# Editing a minibinder against toxin CcdB

The target was toxin CcdB from Campylobacterota.

Target sequence: MAQFDVYPNPNESSAALFPYLVDITNPLHDDLKLRVVVPLCSDGAAIRHLNPIFTIEGKAVYLSVMDIAGVPASLLSKAPVANLSEKHSEIIDAIDFLLNGF

Starting binder sequence: SNMDKLKKELEKVMEKHEKDLKKFRELKEASYKKEVTEEDFKDIDFKKITKDLKKVFKKFGIKDYKELIALLATNPELLELIQKIFN

In silico complex, binder last:
């Protein structure tokens, strides 16, 4: 597991809306059983700076920071399909909304 | 504990902004269906909400995203409370 790895959403009931999860867990905590994730949403428009758009497996998806969640690391059993570390500044800016506001 | 105090302060922010947060959650759900746009969120005073959240985080030494994410990763009860604020 690496920070900013993108996983298929293991929860089938929400996968249509949130096809992917981005793991944002700090690398110093890679051994923890809990991962901090942010869903990538297939549709919708929301607040500017909270919704950077990425292309994952040829699909446009947007980061939904307000849906930040914890998942057991064991549920992220599939291989990641992408890594967003090259776009980390956009992800960090969206997360900083929780700390700084609009 | 210090964690319990942090959770209590976040709960106070949730209570203070209950009406705006309820409206935000409704608009967020509607945006997933493309029924609303960023313009529809203008009536929610996010600056006031995030200012209050920032005061709480700063009071407890949480100054950047790295510290926040590290704390959430080690405190599942706090992560659940953060989820409740926006969900």
């Amino acid at each position: 597991m690496a920070q900013f790895d993108v996983y298929p959403n293991p929860n089938e009931s929400s996968a249509a809306l949130f096809p992917y999860l981005v793991d944002i867990t700090n690398p110093l905590h890679d051994d923890l059983k809990l991962r901090v994730v942010v869903p990538l949403c297939s549709d919708g428009a929301a607040i500017r700076h909270l919704n950077p758009i990425f292309t994952i497996e040829g699909k446009a998806v947007y980061l939904s920071v307000m849906d930040i969640a914890g998942v057991p690391a064991s549920l992220l059993s599939k291989a990641p399909v992408a890594n967003l570390s090259e776009k980390h500044s956009e992800i960090i800016d969206a997360i900083d909304f929780l700390l700084n506001g609009f | 504990s210090n964690m319990d105090k942090l959770k209590k302060e976040l709960e106070k922010v949730m209570e203070k902004h209950e009406k705006d947060l309820k409206k935000f959650r409704e608009l967020k759900e509607a945006s997933y269906k493309k029924e609303v746009t960023e313009e529809d969120f203008k009536d929610i005073d996010f600056k006031k909400i995030t200012k209050d959240l920032k005061k709480v985080f700063k009071k407890f030494g949480i100054k950047d995203y790295k510290e926040l994410i590290a704390l959430l990763a080690t405190n599942p009860e706090l992560l659940e409370l953060i989820q409740k604020i926006f969900n």

All structures and binding effects here were predicted, not measured.

## H17→N, F46→M and F86→W

The starting binder was the first reference. Its F46 (helix 3) touched target F102, its F86 (helix 5) lay against target M66 and L98, and its H17 (helix 1) had no persistent contact.

Predicted affinity after these edits stood above that of the reference, and the mutant took its place. M46 and W86 kept the same partners, while binder L79 gained target I68 and binder Q83 lost target A69. The larger indole may have covered its hydrophobic patch better, but no edit was isolated.

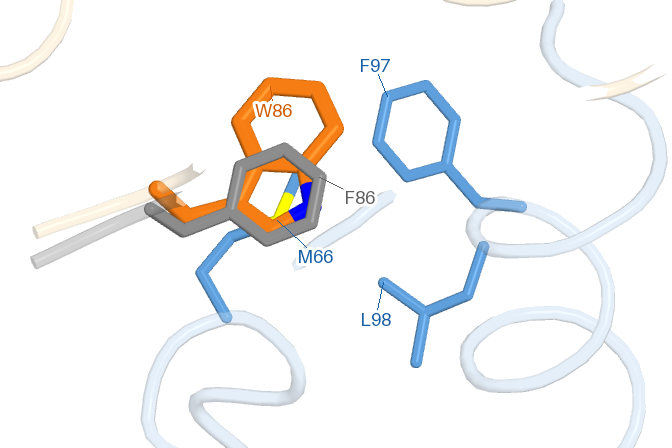
F86→W beside target M66, F97 and L98, with the old side chain gray, the new one orange and target residues blue. Here and below, any dashes link polar atoms that lie close in one sampled model; some don't hold up in repeat predictions, and the text doesn't count them.

## Y32→L, M46→L and L79→Y

Binder Y32 (helix 1) rested on target L17, F18 and C41 and hydrogen-bonded to S64 and D67. Binder M46 touched target F102, and L79 (helix 5) met target I68 and A69.

The modelled interaction suffered, and the reference stayed. L32 made only glancing contacts, L46 retained target F102, and Y79 traded target I68 for G70, bonding to its backbone. Losing the ring and hydroxyl of Y32 probably outweighed the gains.

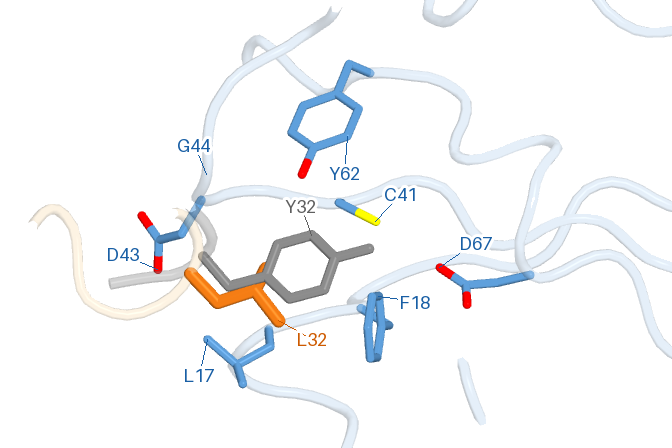
Y32→L near target L17, F18, C41 and D67.

## I44→V, L53→M and L79→M

Binder loop residue I44 had no regular partner, L53 (helix 3) grazed target L98, and L79 contacted target I68 and A69.

With these edits, the target was predicted to find the binder a tighter partner, and all three were carried forward. V44 and M53 made no lasting contact, whereas M79 added target V36 and G70. Flexible methionine may have followed this nonpolar surface better than branched leucine, although the other edits could have helped indirectly.

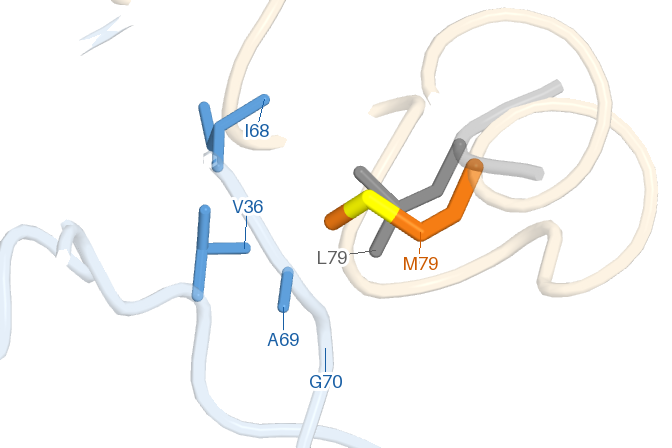
L79→M with target V36, I68, A69 and G70.

## E38→W, K54→H and Q83→K

Binder E38 (helix 2) touched target I47 and held R48 through a salt bridge and a hydrogen bond to its backbone. Binder K54 (helix 3) met target N100, and Q83 (helix 5) hydrogen-bonded to the backbone of target I68.

Predicted binding was down sharply against the reference, so the edits were dropped. The mutant could not be placed reliably on the target. Replacing the carboxylate that paired with target R48 by a bulky indole was one plausible cause.

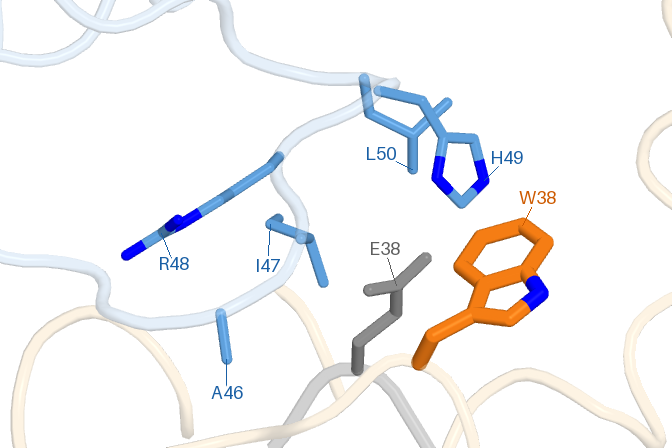
E38→W alongside target A46 through L50.

## F24→W, E38→V and A73→L

Binder F24 (helix 1) lay against target I47 and M66, and E38 paired with target R48. Binder A73 (helix 4) touched target L32 and shared a backbone hydrogen bond with L34.

Where these edits were made, predicted affinity fell steeply, and the reference was retained. No dependable bound arrangement emerged. Leucine may have crowded a site where the backbones approached closely, though the enlarged ring or the lost charge could also have been responsible.

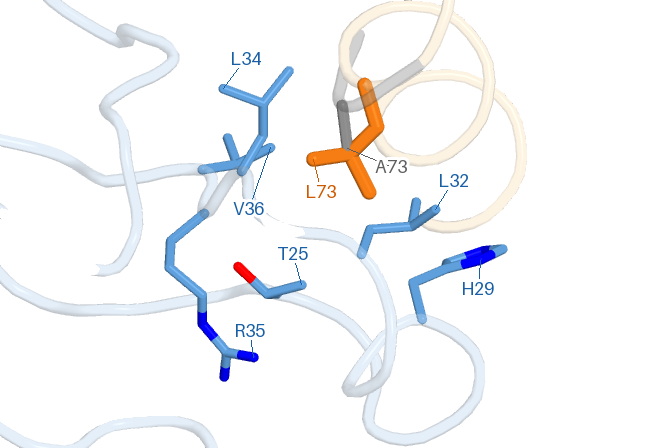
A73→L among target H29, L32, L34 and V36.

## S31→Y, T50→S and P76→L

Binder S31 (helix 1) contacted target G44 and A45, T50 (helix 3) met target G101, and P76 (helix 5) sat against target K33 and L34.

The edits yielded a much looser predicted binder and were discarded. Y31 added target A46 and a hydrogen bond to the A45 backbone, and S50 formed a backbone bond with target G101. However, L76 disengaged, and binder F24 lost target I47. The new bonds apparently could not repay the lost packing.

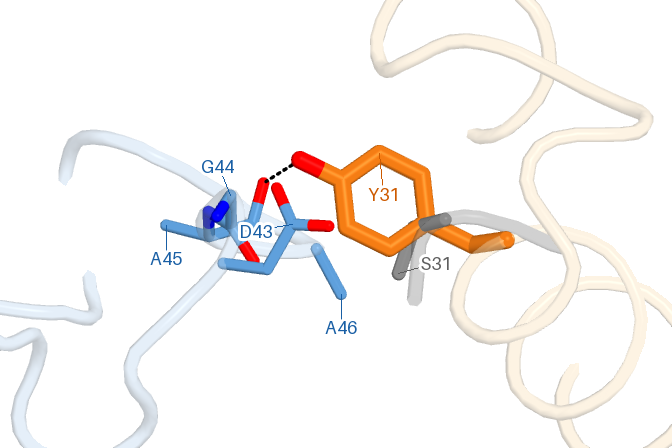
S31→Y next to target D43, G44, A45 and A46.

## V36→I and P76→Y

Binder loop residue V36 only brushed target A45, while P76 rested on target K33 and L34.

Computed affinity stood below that of the reference, which was kept. I36 remained peripheral, and Y76 found no stable partner. Binder E38 gained target H49 but lost its bond to the R48 backbone, and binder F24 again lost target I47. Compact, rigid proline seemed to fit here better than either larger replacement, although neither was tested alone.

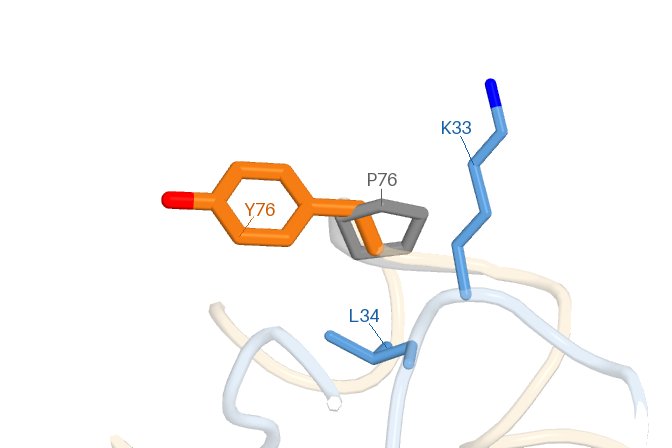
P76→Y with target K33 and L34.

## F41→M, K54→M and Y65→F

Binder F41 (helix 2) touched target I47, K54 met target N100, and Y65 (helix 4) lay on target I92 and I95.

The predicted interaction suffered badly, and the mutant was set aside. Each new side chain kept its predecessor's partners, and F65 added target I24. Elsewhere, binder F24 and E38 lost target I47, and binder S31 lost target A45. Contacts at the edited sites did not explain the drop, but the F41 ring may have supported neighbouring packing.

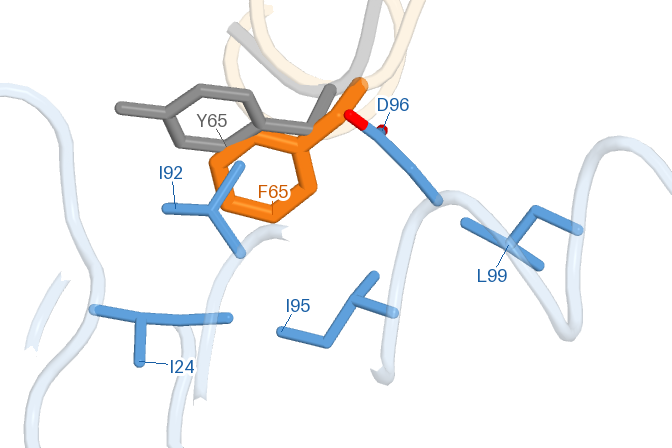
Y65→F near target I24, I92, I95 and D96.

## M3→I and F57→M

Binder M3 (helix 1) had no sustained target contact, while F57 (helix 3) leaned on target L99.

The target was predicted to find this mutant a tighter partner, and it became the reference. I3 stayed unengaged, and M57 contacted target N100. Binder E38, F41 and K54 gained target H49, A46 and F102, respectively, although binder S31 and E38 also shed contacts. A slimmer residue at 57 may have let helix 3 settle against the target's C-terminus, but a contribution from I3 could not be excluded.

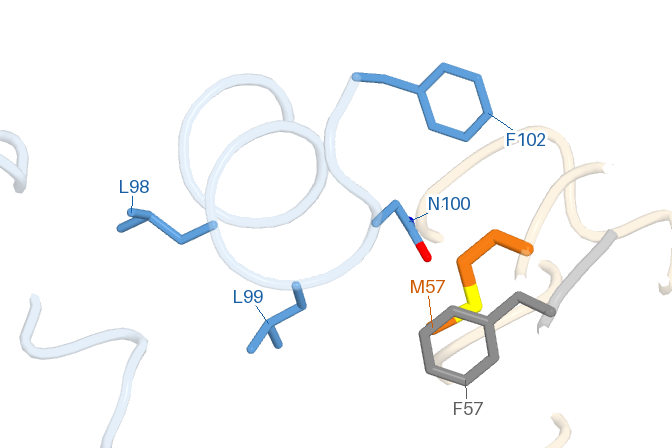
F57→M beside target L98, L99, N100 and F102.

## Y32→W, K54→H and M57→W

Binder Y32 covered target L17, F18 and C41 and hydrogen-bonded to D67. Binder K54 touched target G101 and F102 and shared a backbone bond with N100, which binder M57 also contacted.

Modelled binding was down by a wide margin, leaving the reference unchanged. W32 kept the hydrophobic patch but lost the bond to target D67. H54 traded target G101 and F102 for L99 while still bonding to N100, and W57 also moved to target L99. Extra aromatic bulk seemed a poor substitute for the tyrosine hydroxyl and the C-terminal contacts.

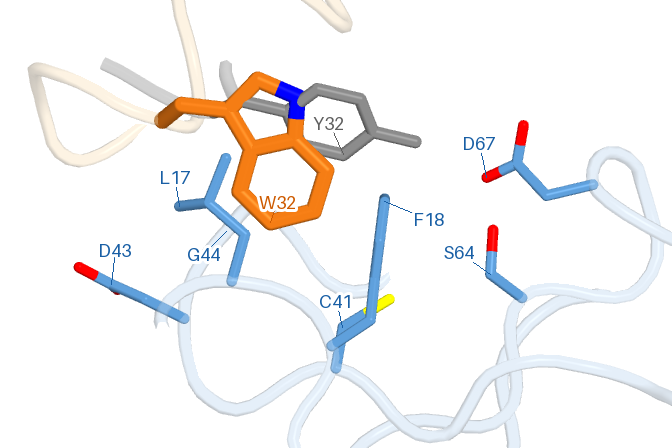
Y32→W among target L17, F18, C41 and D67.

## K28→Y, M53→N and I69→E

Binder K28 (helix 1) touched target I47 and formed a salt bridge with D67. Binder M53 skimmed target L99 and N100, and I69 (helix 4) nestled against target I24 and V36.

With these edits, predicted affinity dropped heavily, and none was kept. The mutant's position on the target was uncertain. Burying a carboxylate against hydrophobic side chains would be costly, as would losing the salt bridge, and either could have accounted for the result.

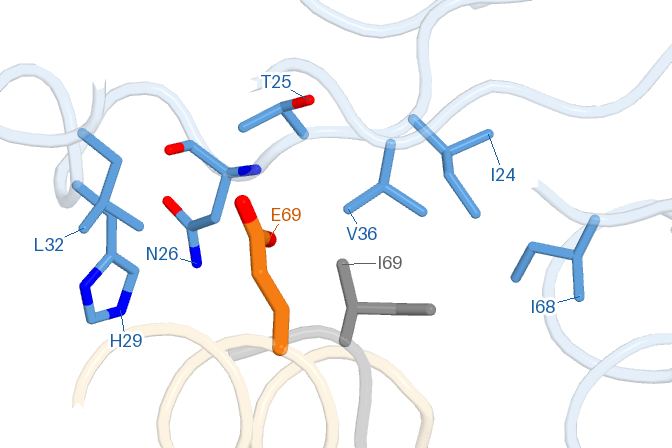
I69→E, laid onto the reference's pose, near target I24, L32, V36 and I68.

## I62→V, L68→S and Q83→F

Binder loop residue I62 lightly touched target N100 and F102, L68 (helix 4) rested against target L99 and N100, and Q83 bonded to the backbone of target I68.

The edits yielded a far looser binder in the prediction and were not adopted. V62 lost contact, S68 exchanged its packing for a hydrogen bond to target N100, and F83 lay against target D67. Binder M79 also lost target I68. Reduced hydrophobic cover and the missing glutamine bond were likely contributors.

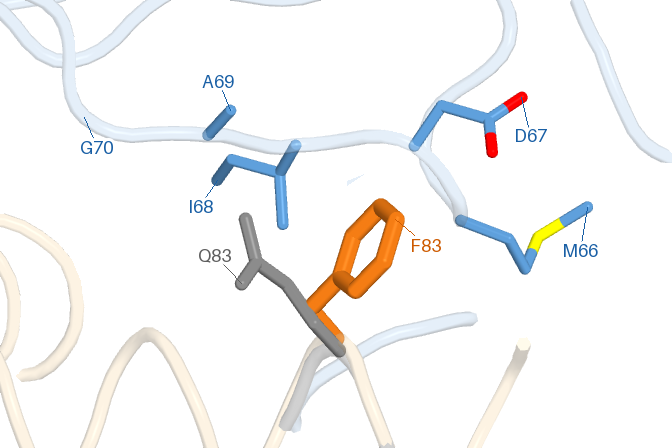
Q83→F alongside target M66 through G70.

## M57→S, I82→L and Q83→I

Binder M57 contacted target N100. On helix 5, I82 grazed target I68 and L99, and Q83 hydrogen-bonded to the target I68 backbone.

Predicted affinity stood far below that of the reference, which remained in place. The binder shifted: S57 and L82 had no lasting partners, I83 only brushed target A69, and binder F41, K54 and M79 lost contacts. Serine was probably too short to replace methionine, and isoleucine lacked glutamine's hydrogen-bonding amide.

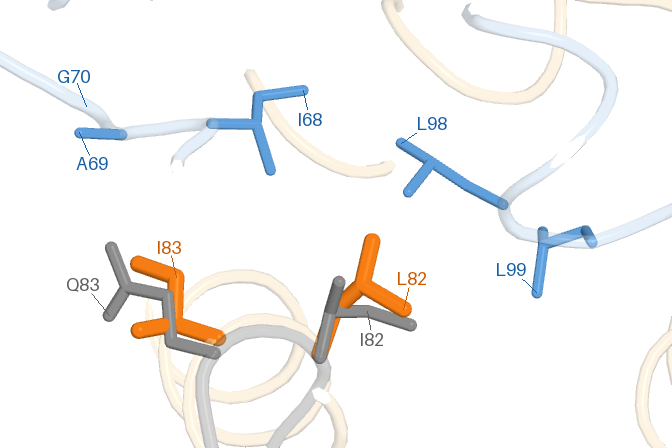
Q83→I and I82→L near target I68, A69 and L99.

## L68→V and L72→M

On binder helix 4, L68 lay against target L99 and N100, while L72 made faint contact with target I68.

The computed interaction suffered greatly, and both edits were dropped. V68 held target L99 but lost N100. M72 engaged target I68 while binder M79 lost it, and contacts along binder helix 2 rearranged. Valine may have been too short and less suited to a helix, and M72 may simply have displaced an existing contact.

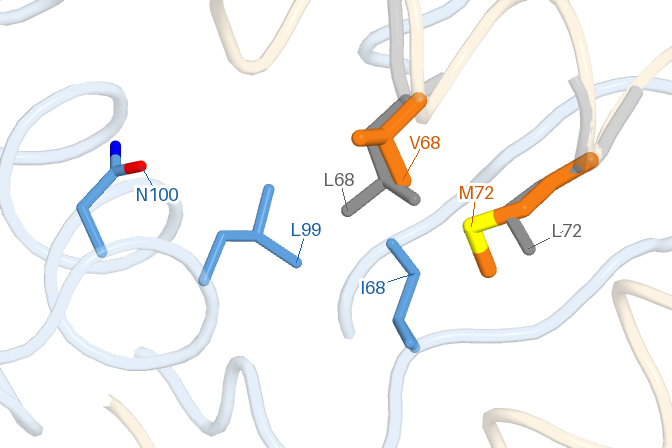
L68→V and L72→M with target I68, L99 and N100.

## M57→F, M79→L and W86→F

These edits restored starting residues. Binder M57 touched target N100, M79 spanned target V36, I68 and A69, and W86 rested on target M66.

The target was predicted to find this mutant a much looser partner, so the reference stayed. F57 returned to target L99, L79 lost target V36, and F86 regained target L98. Binder K54, T74 and Q83 lost interactions with target F102, L32 and I68, respectively. This supported the three earlier edits as a group without showing which mattered most.

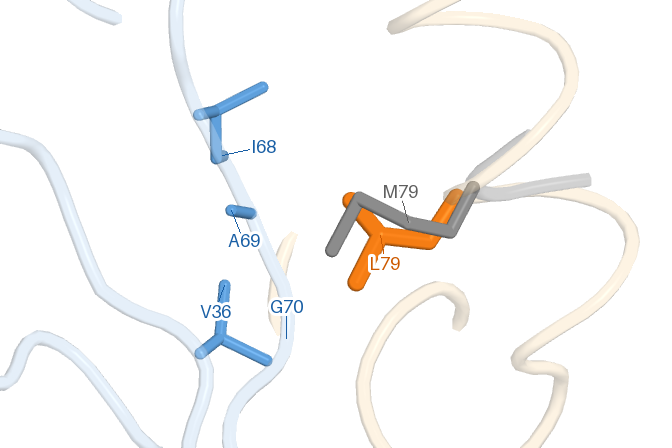
M79→L beside target V36, I68, A69 and G70.

## F24→I, Y32→H and A73→T

Binder F24 touched target M66, Y32 engaged target L17, F18, C41 and D67, and A73 lightly contacted target L32, L34 and V36.

Predicted binding was down steeply, and the edits were discarded. No trustworthy placement was obtained. Histidine, shorter and more polar than tyrosine, may have failed to span the hydrophobic patch and target D67, while the β-branched residues at binder positions 24 and 73 could have strained their helices.

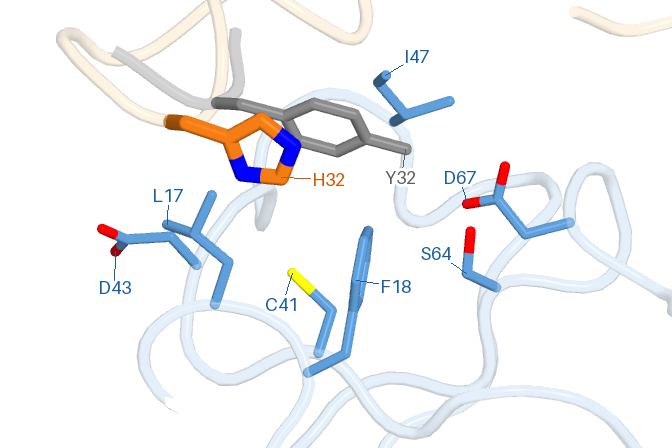
Y32→H near target L17, F18, C41 and D67.

## Y32→G and D64→K

Binder Y32 linked target L17, F18 and C41 with D67, while binder loop residue D64 only skimmed target D96 and N100.

Where these edits were made, predicted affinity fell a long way, and the reference was kept. The bound arrangement was unresolved. Glycine removed both ring and hydroxyl and tends to destabilize helices, making it the likelier cause, although the charge reversal was not tested separately.

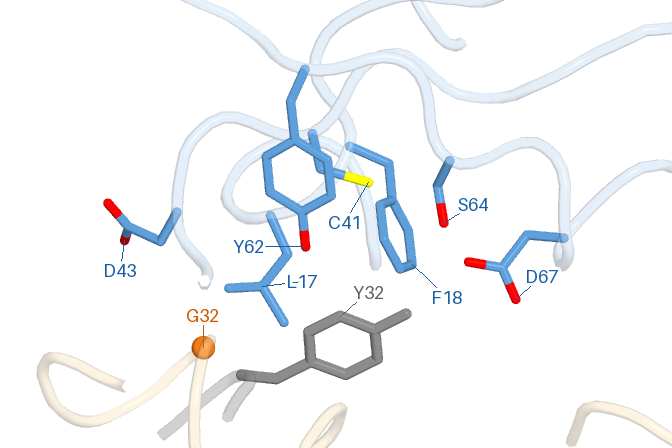
Y32→G with target L17, F18, C41, S64 and D67.

## The final design and the target's preferences

The best design carried M3→I, H17→N, I44→V, F46→M, L53→M, F57→M, L79→M and F86→W. It was predicted to bind far better than the start, with a confidently modelled interface.

Final binder sequence: SNIDKLKKELEKVMEKNEKDLKKFRELKEASYKKEVTEEDFKDVDMKKITKDMKKVMKKFGIKDYKELIALLATNPELMELIQKIWN

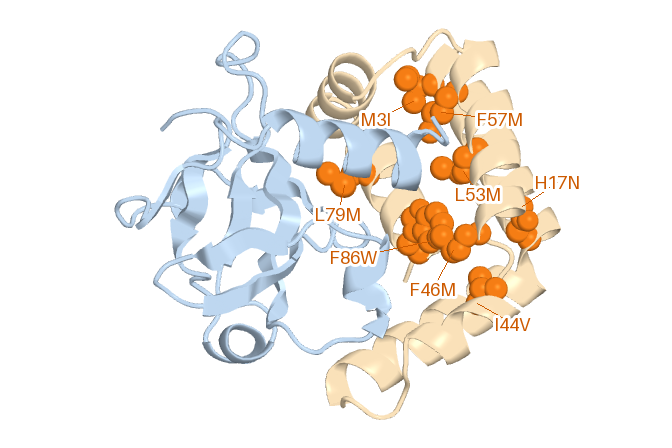
The final complex, with the target pale blue, the binder pale orange and side chains that differ from the start as orange spheres.

Because every mutant combined edits, preferences at single positions remained inferences. The predictions most consistently favored tyrosine at binder position 32, with its ring on target L17, F18 and C41 and a hydrogen bond to D67. They also favored flexible methionines at binder 79, across target V36, I68 and A69, and at binder 57, beside target N100.

The favored hydrophobic contacts placed binder F24 and W86 on target M66, F41 on target I47, Y65 on target I92 and I95, L68 on target L99, and I69 on target I24 and V36. Around them, the predictions favored keeping binder K28 paired with target D67, E38 near target R48 and H49, K54 along the target's C-terminus, and Q83 bonded to the target I68 backbone.

The predictions disfavored mutants that enlarged the compact binder residues S31, A73 or P76, shortened L68, put a charge at 69, or replaced Y32 or Q83. Overall, they favored close nonpolar fit with the polar anchors preserved over added bulk.